# A nanobody against Diabrotica multidrug resistance-associated protein 4-like

Target sequence: MRFANFTLITIAHRLQTIMQTDKVLLMDNGYLVECDHPYRLILKRGKFYDLVQQTGDATAAHLEDMAYKHFTQHHS

Starting nanobody, numbered sequentially along the chain: EVQLVESGGGLVQPGGSLRLSCAASGIPFELTLLSWVRQAPGKGLEWIGRIEVDGSTYYNPSLESLVTISRDNSKNTLYLQMNSLRAEDTATYYCARVRVLGHPYDPVLQLDVWGQGTTVTVSS

In silico complex, binder last:
């Protein structure tokens, strides 16, 4: 199995933790690309959205639910 | 607790109009994608359409001329306007939250929090 599968498993594990935070900073080559609550970044369908989608349909849906629940608890 | 509650169903004559409501609580409504689905007696689920956070709407092509979906973020309420109702529109109507990730192919599979439904009967 190639590096892509190992990287995706590692990313998915870290994403579970990230989905329970107030703000995600997505950096590319030293520049800030996206900065917002993970659920808002998912709604924008940008780089963070693409990253989460790469984890596969079931994992991505679970991660979205985690971000949504965290957002609901802090944004009522 | 996330909760979606449909209302406005009842008996209506053919050719009539009806507006269904879906009251939402426990969610950041203005940041939630929502959909309507119906199930006629003894039939499967039929997707009606969805409304995006920016108000953009997408409809089942077979129903597009008969229905209008709208939202009022100040009241945390989703609406389904139905016109020129026919006997075949008799069904239980549900509202549901739409997931953004994970299920791009089937709009019914994108729905993960459902209301209890409200029943519309079209009969003379």

All structures and effects on binding here are computed predictions, presumably reasonable but not measured.

## CDR1 and the CDR3 contacts

What does G26Q/V100H do to the starting design, our first parent? The modelled interaction gets weaker. The binder's Gly26 only grazes target Thr72, but its Val100 nestles against target Ile42, Arg45, Tyr49 and Glu64, with a backbone hydrogen bond to Glu64. A larger, more polar histidine may fit poorly there, though the variant has no reliable placement to confirm this.

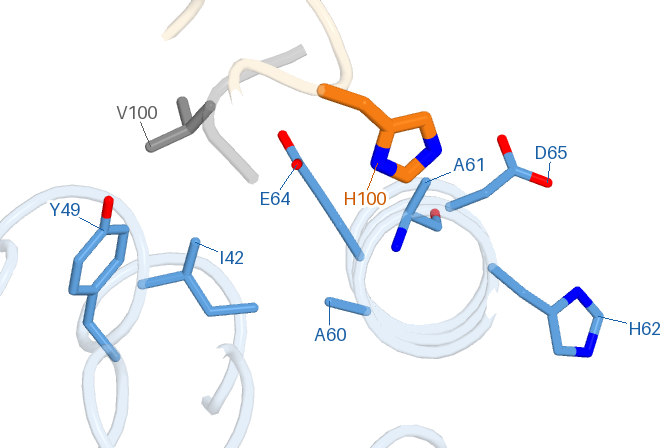
V100H overlaid on the parent's pose near target Ile42, Tyr49 and Glu64, with the old side chain gray, the new one orange and target residues blue. Dashes in these pictures mark polar contacts in a single prediction; the description keeps to bonds found in a majority of the models.

What if the same histidine comes with another change, as P28W/V100H? Again the predicted interaction weakens. The binder's Pro28 rests on target Phe71, and tryptophan would need much more room. The new contacts are uncertain. Both variants share His100, which makes it a suspect, but neither tests it alone.

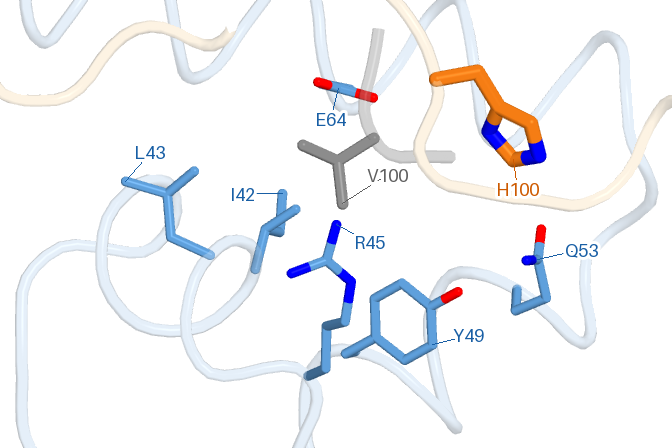
V100H laid onto the parent's pose beside target Ile42, Arg45 and Tyr49.

How does I27F/L31I fare, with both CDR1 positions still hydrophobic? It weakens the modelled interaction and leaves the pose unresolved. In the parent, Ile27 brushes target Tyr68, while Leu31 lies against target Leu43 and Phe71. Isoleucine branches closer to the backbone than leucine, so shape may matter here as well as greasiness.

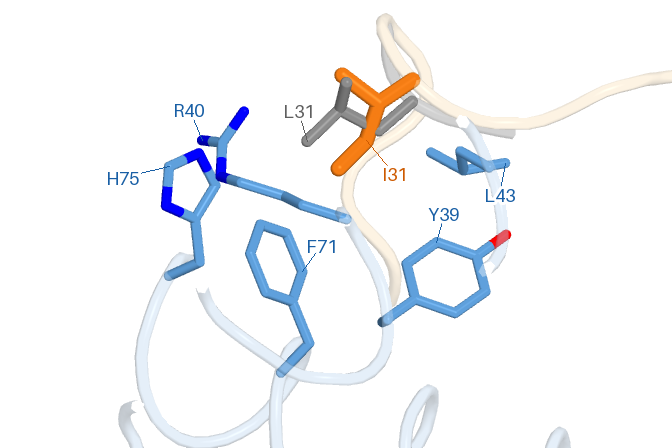
L31I superimposed on the parent, near target Leu43 and Phe71.

And the more polar pair L31Y/T32N? Predicted binding is weaker. Tyrosine replaces the leucine facing target Leu43 and Phe71, and asparagine replaces a threonine just within reach of target Tyr68. Without a dependable structure, we cannot assign the loss to either change.

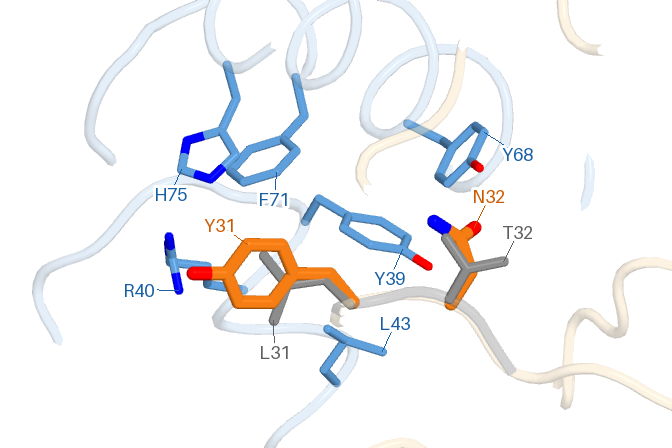
L31Y/T32N on the parent's pose, with target Leu43, Tyr68 and Phe71.

What comes of P28H/L31I? The computed interaction loses strength. Both binder residues originally touch target Phe71, and the variant cannot be placed with confidence. Giving up proline's rigid ring while reshaping residue 31 could disturb the loop's fit around that aromatic side chain.

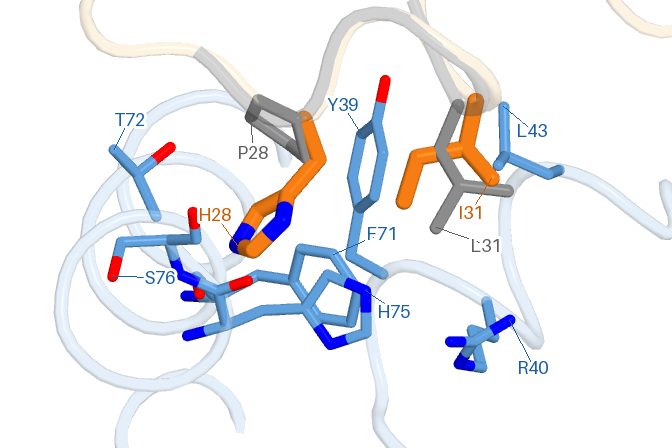
P28H/L31I overlaid on the parent near target Leu43, Phe71 and His75.

Where does I27F/T32S lead? To a weaker modelled interaction, with no trustworthy pose. The binder's Ile27 and Thr32 only skim target Tyr68, so their contacts explain little. An effect on the shape of CDR1 is possible.

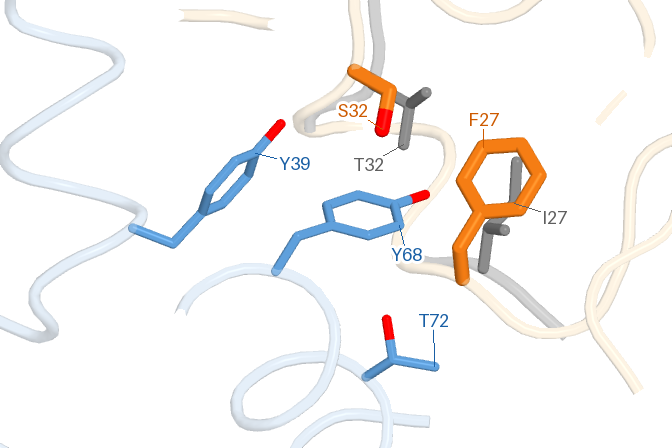
I27F/T32S laid onto the parent beside target Tyr68 and Thr72.

What happens when two glycines acquire side chains, in G26Y/G102K? The predicted interaction gets weaker. The binder's Gly26 hardly reaches target Thr72, whereas its Gly102 makes a backbone hydrogen bond to target Gln53. Glycine permits backbone angles that lysine resists, which might matter for that bond, but the new geometry is uncertain.

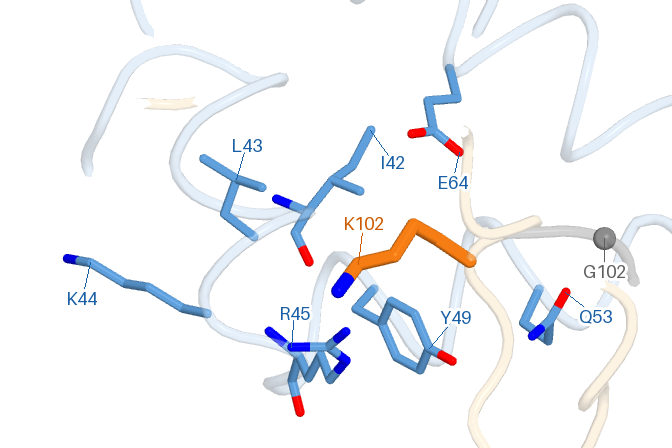
G102K on the parent's pose, with target Arg45, Tyr49 and Gln53.

How about the conservative pair L33I/L101M? Modelled binding weakens, so the starting design remains the parent. Its Leu33 lightly touches target Leu43 and Arg45. Its Leu101 sits among target Ile42, Tyr49, Val52, Gln53, Ala60 and Glu64, and hydrogen-bonds through its backbone to Glu64. Flexible methionine may fill that largely nonpolar site less well, although no clear pose emerges and Ile33 could contribute.

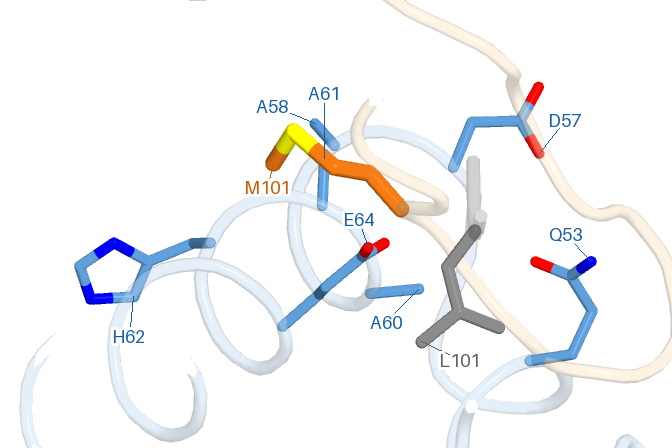
L101M superimposed on the parent near target Gln53, Ala60 and Glu64.

## Around target Tyr39, Leu43 and Arg45

What does L31F/P104R bring? The modelled interaction gets stronger, and this variant becomes the parent. The binder's Phe31 keeps the contact with target Phe71, gives up Leu43 and gains a backbone hydrogen bond to Tyr39. Its Arg104 leans on target Gln53, where proline only grazed Asp57.

Other binder residues adjust too. Leu33 settles against target Leu43, and the Val100 backbone bonds to target Tyr49. Less favorably, Pro28 leaves target Phe71, and Arg50 approaches the similarly charged target Arg45. An aromatic ring plausibly suits the Phe71 patch, but either change could account for the gain.

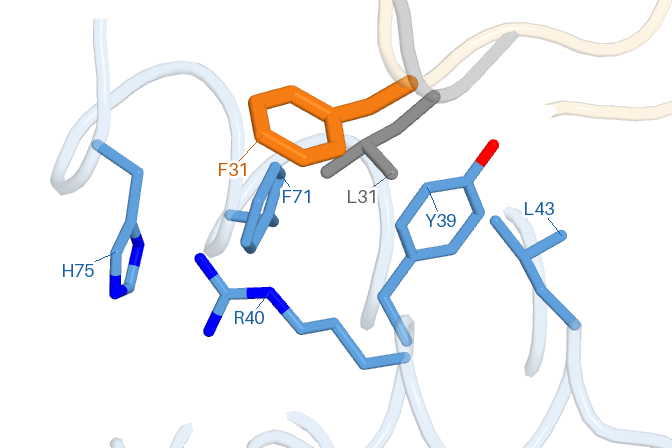
L31F beside target Tyr39, Leu43 and Phe71.

What does F31Y/L34M do to this parent? Predicted strength stays about the same, and the parent is kept. The binder's Tyr31 retains the bond to target Tyr39 and the contact with Phe71, and also reaches His75. Neither leucine nor methionine at binder position 34 steadily touches the target. An added contact thus brings no evident benefit in this pairing.

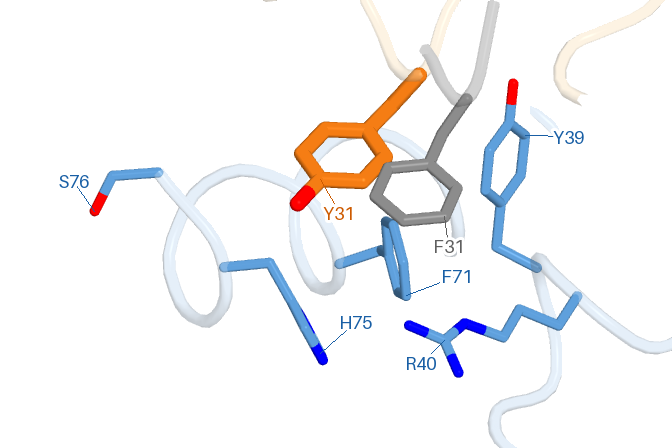
F31Y with target Tyr39, Phe71 and His75.

How does L33F/R99I compare? Its modelled interaction is far weaker, and its pose is unreliable. The parent's Arg99 lies along target Glu64 and Asp65, forming a salt bridge with the latter. Isoleucine cannot pair with that acidic patch, a likely cost, though replacing the binder's Leu33 against target Leu43 may also matter.

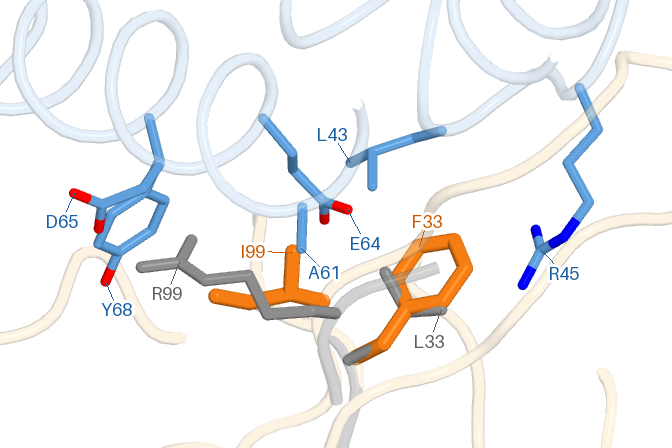
L33F/R99I overlaid on the parent near target Leu43, Arg45, Glu64 and Asp65.

What about glutamine in both loops, F31Q/G102Q? Computed binding falls sharply, with no settled placement. A flexible amide replaces the binder's ring against target Phe71, and the glycine bonded to target Gln53 gains a side chain. Lost nonpolar contact and backbone strain are both plausible, and this variant cannot separate them.

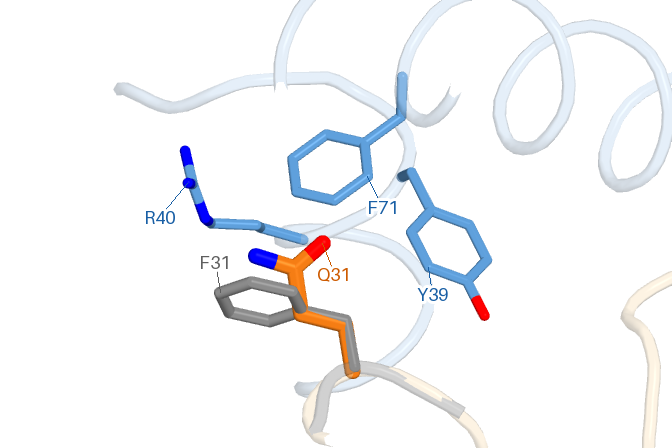
F31Q on the parent's pose beside target Tyr39 and Phe71.

What follows from L33W/L109G? The modelled interaction becomes far stronger, and both changes are carried forward. Where the binder's Leu33 touched target Leu43, Trp33 lies against Arg45, and a broad indole ring is well suited to arginine's flat, charged end. Binder position 109 has no steady target contact before or after, though glycine could act through loop shape.

Meanwhile, the binder's Pro28, Phe31 and Thr32 gain contact with target Phe71, Leu43 and Tyr68, respectively. Its Arg50 no longer sits near target Arg45, and its Val100 loses the bond to target Tyr49. CDR1 appears better seated, but the credit belongs to the pair.

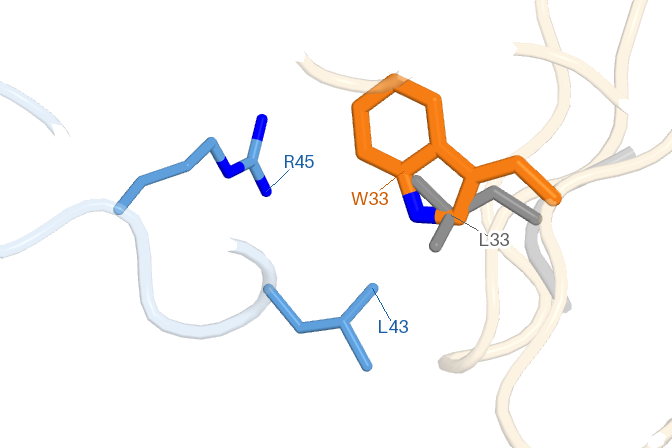
L33W beside target Leu43 and Arg45.

## The patches at target Phe71 and Tyr49

What is the effect of P28I/L101N? The predicted interaction is much weaker. The parent's Pro28 now rests against target Tyr68, Phe71, Thr72 and His75, and its Leu101 still occupies the site around target Ile42, Tyr49 and Val52. Asparagine would put a shorter, polar group in those greasy surroundings, while isoleucine might unsettle CDR1. Both are inferences, since the pose is uncertain.

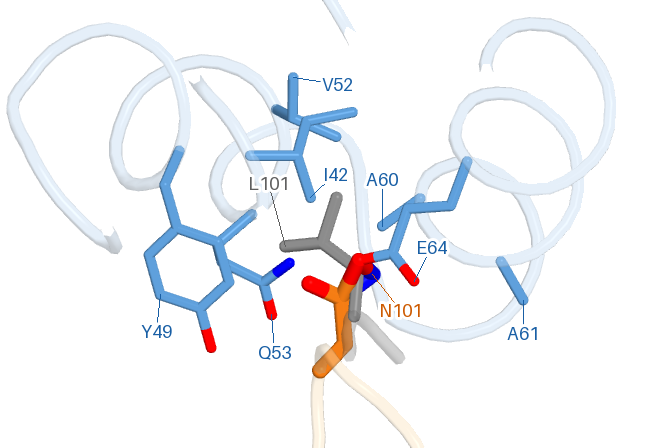
L101N among target Ile42, Tyr49, Val52 and Ala60.

What if tyrosine returns, as F31Y/V98T? This time the modelled interaction strengthens, giving a new parent. The binder's Tyr31 preserves the backbone bond to target Tyr39 and the contacts with Leu43 and Phe71, while adding His75. Binder residue 98 only brushes target Glu64, as either valine or threonine. F31Y also reached His75 earlier without a net gain, so the difference may lie in the accompanying change or in the parent that now carries Trp33 and Gly109.

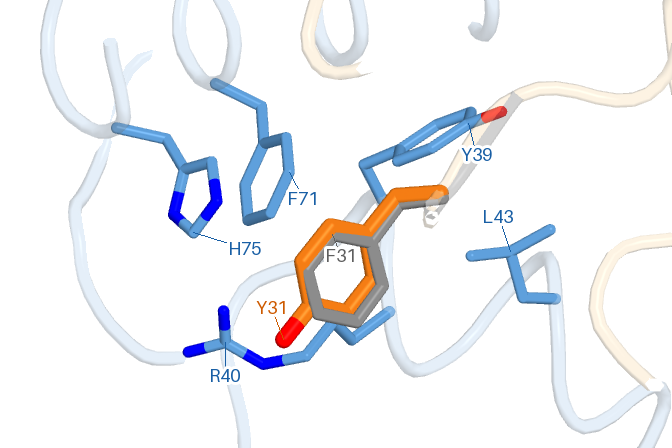
F31Y near target Tyr39, Leu43, Phe71 and His75.

And how does P28N/V100D fare? Modelled binding gets far weaker, so the parent stands. Aspartate at binder position 100 would bring a negative charge beside target Glu64 and nonpolar Ile42, which nearby Arg45 may not offset. Asparagine also removes the binder's proline from the aromatic patch around target Phe71. No dependable pose tells these possibilities apart.

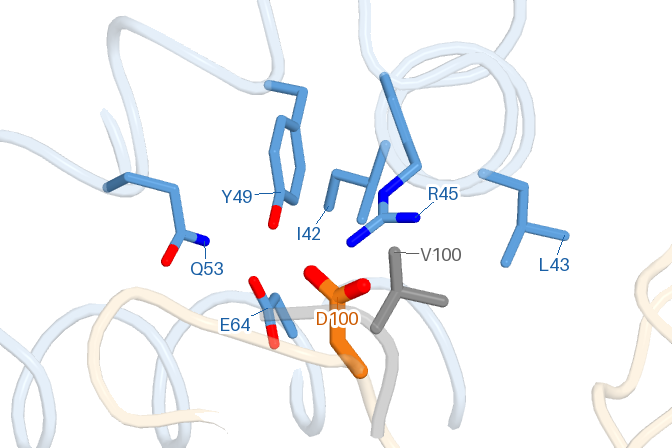
V100D with target Ile42, Arg45, Tyr49 and Glu64.

## The whole interface

The best design in the series carries L31Y/L33W/V98T/P104R/L109G. Its interface is confidently modelled, and its predicted interaction is far stronger than that of the start.

Final sequence: EVQLVESGGGLVQPGGSLRLSCAASGIPFEYTWLSWVRQAPGKGLEWIGRIEVDGSTYYNPSLESLVTISRDNSKNTLYLQMNSLRAEDTATYYCARTRVLGHRYDPVGQLDVWGQGTTVTVSS

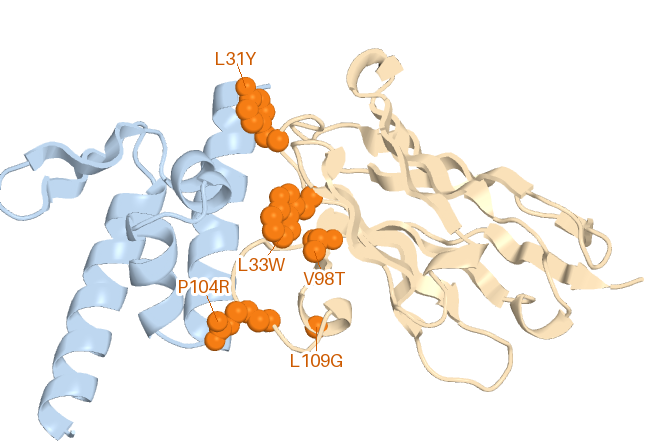
The final complex, with the target pale blue, the binder pale orange and side chains that differ from the start as orange spheres.

What, then, does this target want? In the binder's CDR1, the predictions favor rings: Pro28 and an aromatic residue at 31 around target Phe71, and Trp33 against target Arg45. Nearby, the binder's Thr32 hydrogen-bonds to target Tyr68, its Val53 touches target Leu43, and its Glu52 forms a salt bridge with target Arg45.

In CDR3, they favor keeping nonpolar Val100 and Leu101 against target Ile42 and Tyr49, followed by Gly102, with backbone bonds to target Glu64 and Gln53. The binder's Arg97 and Arg99 supply positive charge for target Glu64 and Asp65.

The predictions argue against polar or charged residues at binder positions 100 and 101, long side chains at 102, and the loss of Pro28 or Arg99. Because every variant pairs two changes, these preferences are firmer as a pattern than for any single residue.